# Recognition of the sporulation protein YqfC by an antibody Fv

YqfC is a small sporulation protein, and the version studied here, possibly a single domain of it, came from Eubacteriales. The site lay mainly on two stretches of β-strand and an adjoining loop, with a mixture of nonpolar and charged side chains.

Target sequence: MAIKAARAVELPIDFVAGMVHLDFSGNREVVVEGCRGVLEYDENIVCIDTGKMKVRFLGRDLAIRNYIDKSITVSGFINSVEFLT

Starting Fv: VH: EVQLVESGGGLVQPGGSLRLSCEASEITSLPYMDNWVRQAPGKGLEWVSIIYFDGNTNYADSVKGRFTISRDNSKNTMYLQMNSLRAEDTAVYYCARKGLFQPIAFWGQGTLVTVSS VL: QSVLTQPPSVSAAPGQKVTISCSGSSSNIGRYDVSWYQQLPGTAPKLLIYDNDERPSGIPDRFSGSKSGTSATLGITGLQTGDEADYYCGTYDSSLNGWVFGGGTKLTVL

Folding the sequences together gives this model.
């Protein structure tokens, strides 16, 4: 039933389908679901807009790989992850 | 805000070739993708081609094999090489920029290509 | 025929409201977010609505968007003569591996 999807704007925001999901493979790769766009991008910083929050990866040799269906893969050496609201 | 300026349009005979250019006003490290979208006189919008920030390309079926999109980052310029032109390619050609998972949002003013005997 | 179907025209008096429909399929609107574009006569398209229902900065709240199933709708209230334009829906299509637009709707304010 698509009632929640059809009424997402009218529903309380305390739970929104499509929450940010991070799936790390060690510190060398992360799959980010729920992306709306990229705010910062170079070999040391990847900052992703997800709507509710921004997710900033810091490290070296960072690069965006796969980018389909609001999912991206960030590869490289990830040193830290920051969640910004 | 980025400004996009197309050039290179003109009158060309069927079977001819033309190269369009699109120059962007700002340099950015953000992963933008640039597109060509065309509009035949009195008709609607038709997506033509995209070049992704990593250099991969894609095309509408109607132009595959005849059109080639490319980019020269040192000149902040995107190109559309159009070969084997047909009367149905007559249109205003817009360059348009989108971000990753964002809509096509920034549009140039267009350049007219007329393919006629 | 356009992959996305829009009525060719709509009209209403100043101050009234209209809606413009955009009908697609599971390979486009059913899967991807919809954008709406306004094209004033003689000008380039301008982004009006994105992510189904979001307005860019500078777009007044009398413009609204929604999506249900494989269809999307643009709503315009408080019509003004300056709203006369062509309106296009657009989205990605997975079967074509590319972007698709509706055929456009001419809005006349009389």
């Amino acid at each position: 039933m698509a009632i929640k999807a059809a009424r997402a704007v009218e529903l309380p925001i305390d739970f929104v389908a499509g929450m940010v999901h991070l799936d790390f493979s060690g510190n060398r790769e992360v799959v980010v679901e729920g992306c709306r766009g990229v705010l910062e991008y170079d070999e040391n910083i990847v900052c992703i807009d997800t709507g509710k929050m921004k997710v900033r990866f810091l490290g070296r040799d960072l690069a965006i790989r796969n980018y389909i269906d609001k999912s991206i893969t960030v590869s490289g050496f990830i040193n830290s992850v920051e969640f910004l609201t | 805000e980025v400004q996009l300026v197309e050039s290179g349009g003109g009158l060309v005979q069927p079977g001819g070739s033309l190269r369009l250019s699109c120059e962007a006003s700002e340099i950015t490290s953000l992963p933008y993708m640039d597109n060509w979208v065309r509009q035949a006189p009195g008709k609607g919008l038709e997506w033509v081609s995209i070049i992704y920030f990593d250099g991969n390309t894609n095309y509408a079926d109607s132009v595959k094999g005849r059109f080639t999109i490319s980019r020269d980052n040192s000149k902040n310029t995107m190109y559309l090489q159009m070969n084997s032109l047909r009367a149905e390619d007559t249109a205003v050609y817009y360059c348009a920029r989108k971000g990753l998972f964002q809509p096509i949002a920034f549009w140039g003013q267009g350049t007219l290509v007329t393919v006629s005997s | 025929q356009s992959v996305l179907t829009q009525p060719p025209s709509v009209s209403a008096a100043p101050g009234q409201k209209v809606t413009i429909s955009c009908s697609g399929s599971s390979s486009n609107i059913g899967r991807y977010d919809v954008s709406w574009y306004q094209q004033l006569p003689g000008t380039a398209p301008k982004l009006l609505i994105y992510d189904n229902d979001e307005r860019p900065s500078g777009i007044p709240d009398r413009f609204s968007g929604s999506k249900s199933g494989t269809s999307a709708t643009l709503g315009i209230t408080g019509l003004q003569t300056g709203d006369e334009a062509d309106y296009y829906c657009g989205t990605y299509d997975s079967s074509l591996n590319g972007w698709v637009f509706g055929g456009g709707t001419k809005l006349t304010v009389l």

HC and LC mark residues of the antibody's heavy and light chains, numbered sequentially along each chain. Binding was never measured: every structure and outcome here was a computed prediction. Each variant was built on the best design so far, called the parent, and compared with it.

In the starting model, CDR-H1 lay along target residues V38 to Y41, CDR-H2 met target Y41, I64 and Y67, and CDR-H3 rested on a surface that included target C35, V38, Y67 and I72. The light chain formed salt bridges with target R36, D69 and K70.

## The heavy-chain loops

The first mutation, HC N56K, replaced a CDR-H2 asparagine that had no consistent contact with the target. The variant outperformed the starting design in silico and became the parent. The lysine found no lasting partner either, so the contacts did not explain the gain.

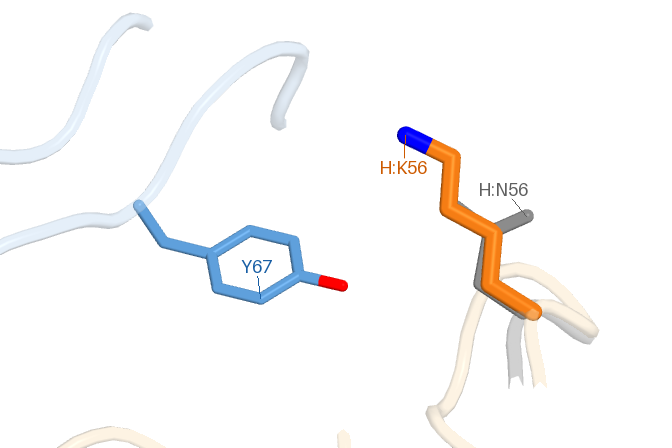
HC N56K near target Y67, with the old side chain in gray, the new one in orange and the target's residues in blue. Here and below, any dashes link polar atoms that lie close in one sampled model; a bond that most other predictions lack is treated as absent in the text.

HC F101D put an aspartate in CDR-H3, where the phenylalanine had rested against target C35, R36, Y67, K70, S71 and I72. The modelled interaction became much weaker, and the parent was kept. No reliable binding arrangement emerged. The likely cause was the loss of a broad nonpolar ring, compounded by the cost of drawing a carboxylate out of water.

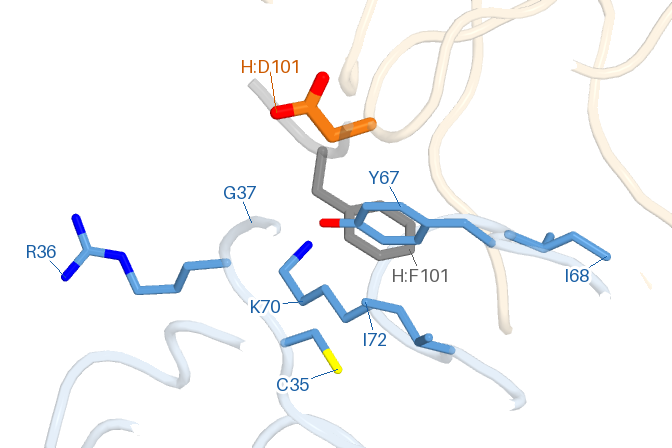
HC F101D among target C35, R36, Y67, K70 and I72.

In CDR-H1, HC S29L replaced a serine that was hydrogen-bonded to the backbone of target Y41. This variant underperformed in silico and was set aside. The leucine only grazed target Y41. Its side chain could not form a hydrogen bond, and its added bulk apparently found little to settle against.

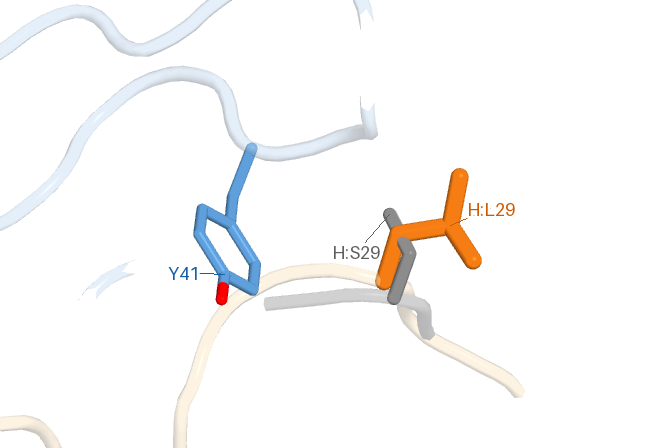
HC S29L beside target Y41, with the old binder superimposed on the new pose.

## Around target V38 and Y67

HC L100I exchanged a CDR-H3 leucine, which lay against target V38 and Y67, for its isomer. The modelled interaction grew stronger, and the mutation was carried forward. The isoleucine touched the same residues, while HC Q102 gained a hydrogen bond to the backbone of target R36 and HC Y52 lost its packing against target Y67. Isoleucine branches closer to the main chain than leucine, and this may have favored a loop shape that suited the new bond.

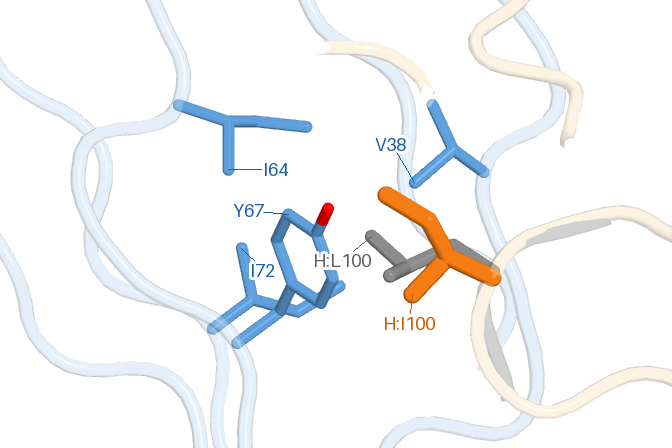
HC L100I with target V38, I64, Y67 and I72.

Next came HC Y52H, at a CDR-H2 tyrosine that by then only brushed target Y67. Outperforming the parent in silico, this variant took its place. The histidine both packed against target Y67 and hydrogen-bonded to it, and HC I100 extended its contacts to target I72. The smaller ring, whose nitrogens can donate or accept hydrogen bonds, probably fitted beside the target tyrosine more easily.

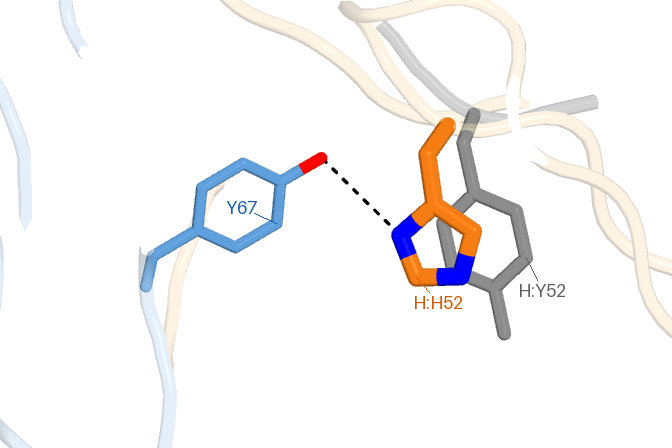
HC Y52H beside target Y67.

HC L30V shortened a CDR-H1 leucine that lay across target L39 and E40. The result was a far weaker modelled interaction, and the leucine was retained. The valine made only glancing contact with target V38 and L39. Elsewhere, HC S29 lost its bond to the target Y41 backbone, HC H52 its packing against target Y67, and HC I100 its contact with target I72. The leucine's reach seemed to help seat all the heavy-chain loops, which would explain so large an effect from one carbon atom.

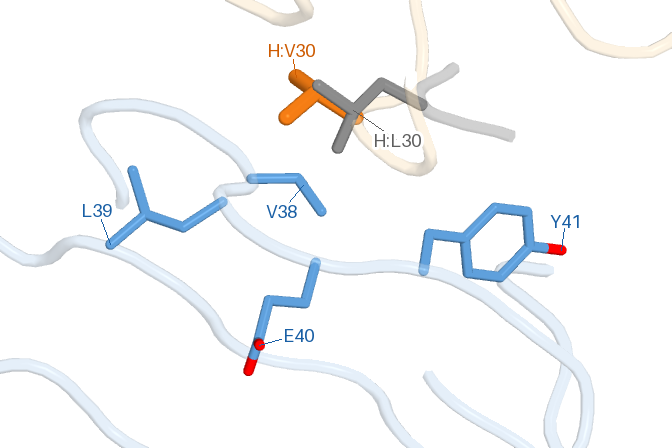
HC L30V along target V38, L39, E40 and Y41.

HC I100R introduced a long, positively charged side chain where the isoleucine had touched target V38, Y67 and I72. The variant underperformed in silico and was dropped. The antibody shifted on the target: HC R100 formed a main-chain hydrogen bond with the backbone of target V38, bonded to the backbone of target L39 and lay against that residue. HC K98 now met target Y67, and HC F101 reached target G37 and D49.

In exchange, the hydrogen bonds from HC S29 to target Y41 and from HC H52 to target Y67 disappeared, as did the contact of HC P31 with target V38. The nonpolar patch probably could not house an arginine, and the new contacts apparently did not repay those lost.

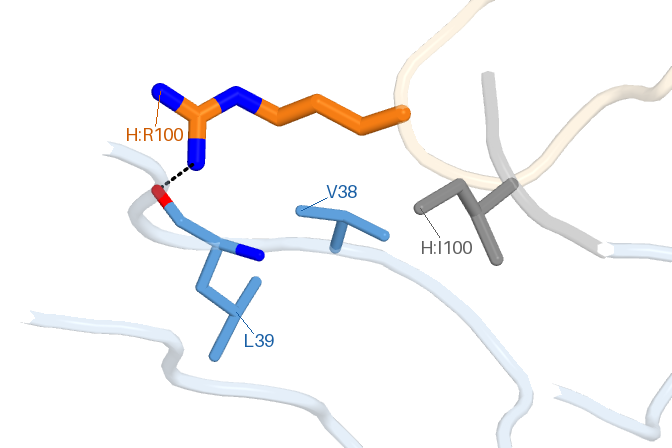
HC I100R with target V38 and L39, the old binder overlaid on the new pose.

The next variant combined HC L30V with the reversion HC I100L. In the parent, HC L30 contacted target L39 and E40, and HC I100 contacted target V38, Y67 and I72. The modelled interaction weakened sharply, so neither mutation was kept. The valine merely skimmed target V38 to E40, and the restored leucine held target V38 and Y67 but not I72. This agreed with the single mutations, in which each of these residues had been the less favored choice.

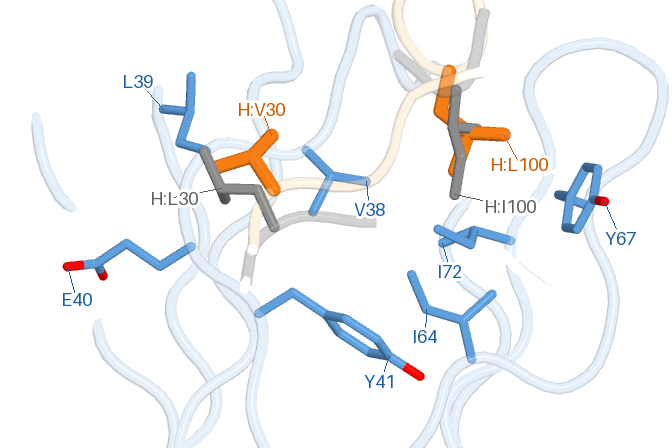
HC L30V and HC I100L with target V38 to Y41, I64, Y67 and I72.

HC F53T and HC D54F together moved an aromatic ring one position along CDR-H2. The original phenylalanine had leaned on target Y41, while the aspartate lightly touched target Y67. The pair underperformed by a wide margin in silico and was discarded. The antibody could not be placed on the target with confidence. Removing the ring from target Y41 was a plausible cause, but neither mutation was tested alone.

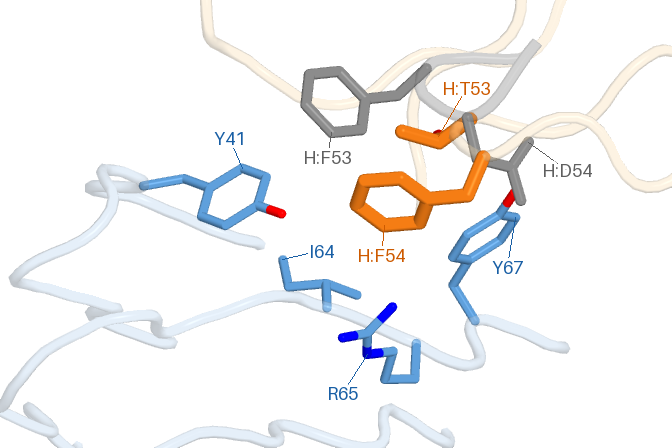
HC F53T and HC D54F with target Y41, I64, R65 and Y67.

## The heavy- and light-chain sides of the site

HC M33F was paired with LC W99M. The CDR-H1 methionine had packed against target Y67, whereas the CDR-L3 tryptophan had no regular target contact. With both mutations the modelled interaction became stronger, and both entered the parent. HC F33 also lay against target Y67, and LC M99 made no persistent contact. A rigid aromatic ring may have matched the tyrosine better than a flexible methionine did, although an indirect contribution from the light chain could not be excluded.

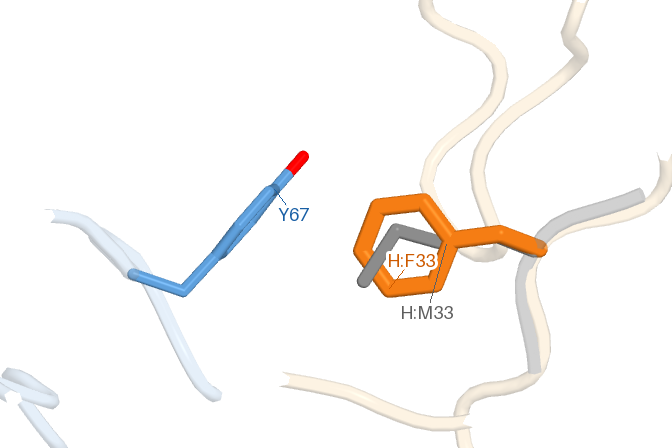
HC M33F beside target Y67.

HC A105E and LC D51E introduced a glutamate into each chain. The CDR-H3 alanine had no stable contact with the target, and the CDR-L2 aspartate formed a salt bridge with target R36. This variant outperformed the parent in silico and replaced it. LC E51 kept the salt bridge, while HC E105 acquired no partner, so the contacts left the gain unexplained. Longer reach toward the arginine or the added negative charge might have helped, but the two mutations were not separated.

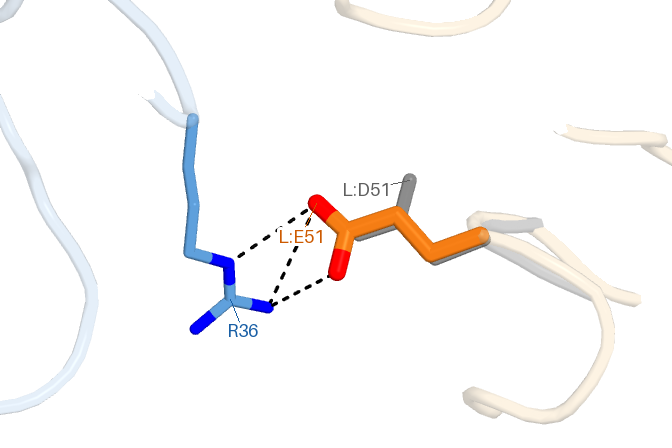
LC D51E beside target R36.

HC H52W and HC I100D altered the histidine that bonded to and packed against target Y67, and the isoleucine that now covered target V38, I64, Y67 and I72. The modelled interaction was much weaker, and the parent stood. The prediction gave no dependable pose from which to read contacts. A carboxylate facing nonpolar side chains was probably costly, and tryptophan may have been too bulky where histidine had already been preferred to tyrosine. Either or both could have been responsible.

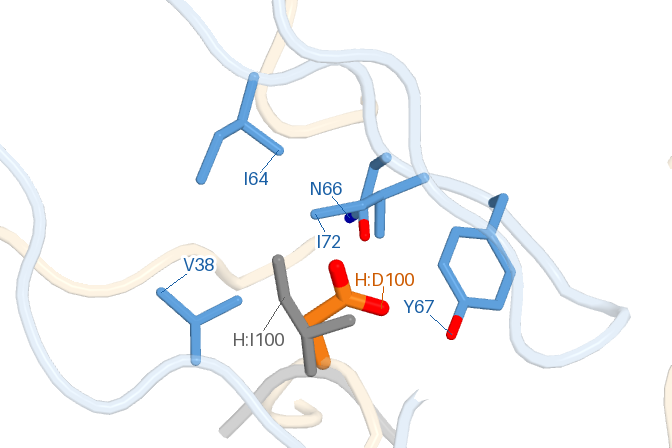
HC I100D with target V38, I64, N66, Y67 and I72.

## The CDR-H3 tip and the polar rim

HC F101L was made together with the framework mutation LC Y50K. The phenylalanine had spanned target C35, Y67, I68, K70, S71 and I72, and the tyrosine had just reached target R36. In silico the variant underperformed heavily, and it was not carried forward. The leucine retained only target C35, K70 and I72, the lysine had no consistent contact, and HC D54 lost its hydrogen bond and packing with target Y67. Nonpolar character alone seemed a poor substitute for the broad ring, though the light-chain mutation may have shared in the loss.

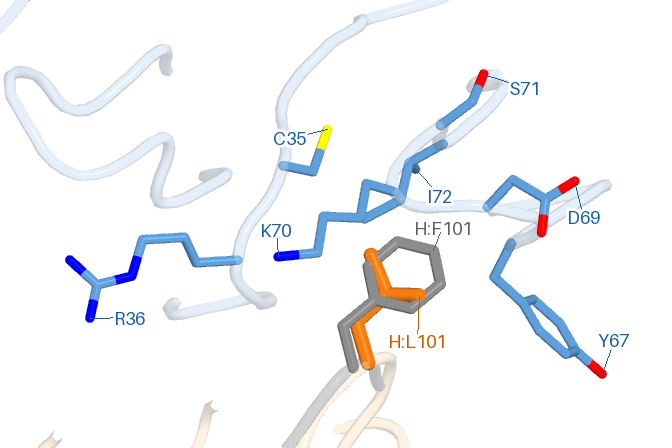
HC F101L among target C35, R36, Y67, K70, S71 and I72.

HC F101P, on its own, replaced the same ring spanning target C35, Y67, I68 and K70 to I72. The modelled interaction weakened greatly, and the phenylalanine stayed. The proline packed only against target C35 and R36. The bond from HC S29 to the target Y41 backbone was lost, along with the salt bridge from LC R31 to target D69. Proline was probably too compact to cover the surface, and its constrained backbone may also have altered the loop.

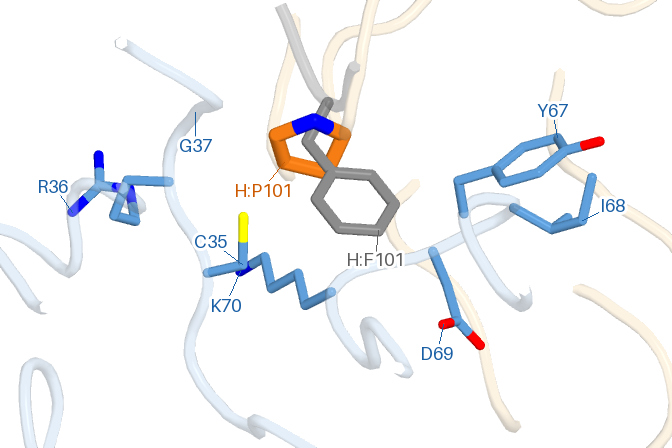
HC F101P with target C35, R36, Y67, I68, D69 and K70.

On the light chain, LC Y32N replaced a tyrosine in faint contact with target D69, and LC E51W replaced the glutamate paired with target R36. The variant performed about level with the parent in silico and was not adopted. The asparagine had no lasting contact, while the tryptophan lay against target R36. Aromatic rings can interact favorably with arginine, so this packing may have made up for the salt bridge. Alternatively, the bridge may have contributed little.

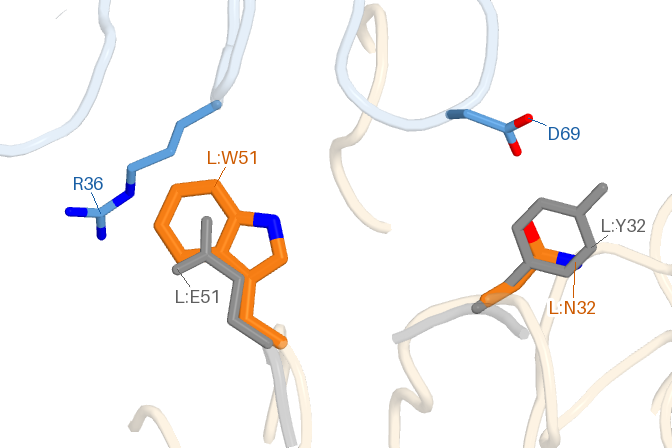
LC Y32N and LC E51W with target R36 and D69.

HC S29R and HC D54S changed the serine bonded to the target Y41 backbone and the aspartate that bonded to and rested against target Y67. A weaker modelled interaction followed, leaving the parent unchanged. The arginine lay against target D42 and formed a salt bridge with target E43, while the new serine scarcely reached target Y67. The added ion pair apparently did not offset the lost hydrogen bonds, although the share of each mutation was unknown.

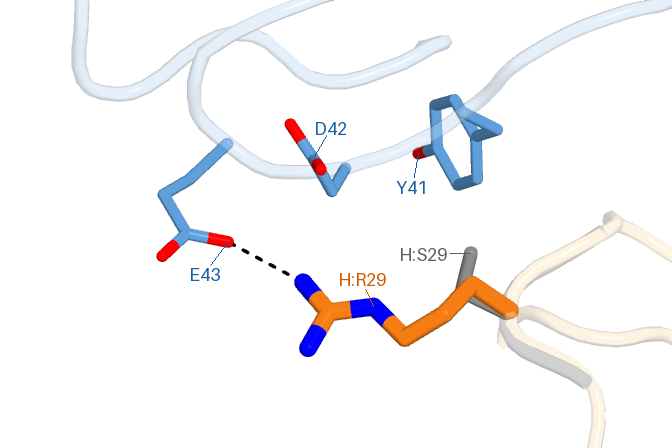
HC S29R with target Y41, D42 and E43.

HC F101G removed the side chain that covered target C35, Y67, I68 and K70 to I72. The variant greatly underperformed in silico and was rejected. The glycine made only marginal contact with target C35, R36 and Y67, and HC Q102 lost its bond to the target R36 backbone. As with the other replacements here, lost packing was the likely cause, perhaps aggravated by a more flexible loop.

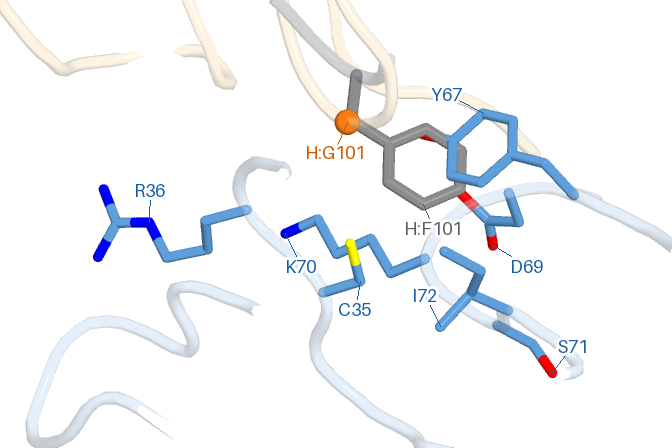
HC F101G with target C35, R36, Y67, K70, S71 and I72.

## The interface as a whole

The best design carried HC M33F, Y52H, N56K, L100I and A105E, together with LC D51E and W99M. It far outperformed the starting Fv in silico, and its interface was predicted with confidence.

Final Fv: VH: EVQLVESGGGLVQPGGSLRLSCEASEITSLPYFDNWVRQAPGKGLEWVSIIHFDGKTNYADSVKGRFTISRDNSKNTMYLQMNSLRAEDTAVYYCARKGIFQPIEFWGQGTLVTVSS VL: QSVLTQPPSVSAAPGQKVTISCSGSSSNIGRYDVSWYQQLPGTAPKLLIYENDERPSGIPDRFSGSKSGTSATLGITGLQTGDEADYYCGTYDSSLNGMVFGGGTKLTVL

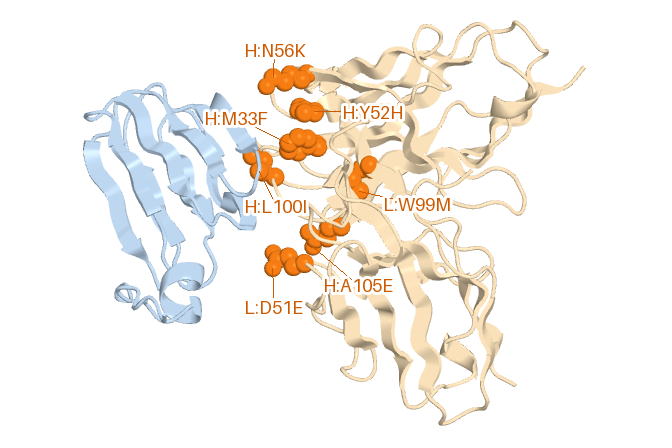
The final complex, with the target in pale blue, the antibody in pale orange and the side chains that differ from the start as orange spheres.

The predictions favored a nonpolar center supplied by CDR-H3. Phenylalanine at HC 101 covered target C35 and much of the stretch from Y67 to I72, while isoleucine at HC 100 suited the patch of target V38, I64, Y67 and I72. Beside them, HC Q102 bonded to the target R36 backbone. Target Y67 was further surrounded by the rings of HC F33 and F53 and by hydrogen-bonding partners, a compact histidine at HC 52 and an aspartate at HC 54. Of those four positions, only HC 52 was tested alone.

Along target L39 to Y41, the models preferred the reach of leucine at HC 30 and a small hydrogen-bonding serine at HC 29. The light chain offered complementary charges, with LC R31, D33 and E51 facing target D69, K70 and R36 respectively, although a variant with tryptophan at LC 51 did about as well. The changes to avoid, on these predictions, were smaller side chains at HC 101 or HC 30, a charge at HC 100 or HC 101, and bulky residues at HC 29 that gave up the hydrogen bond to the target's backbone.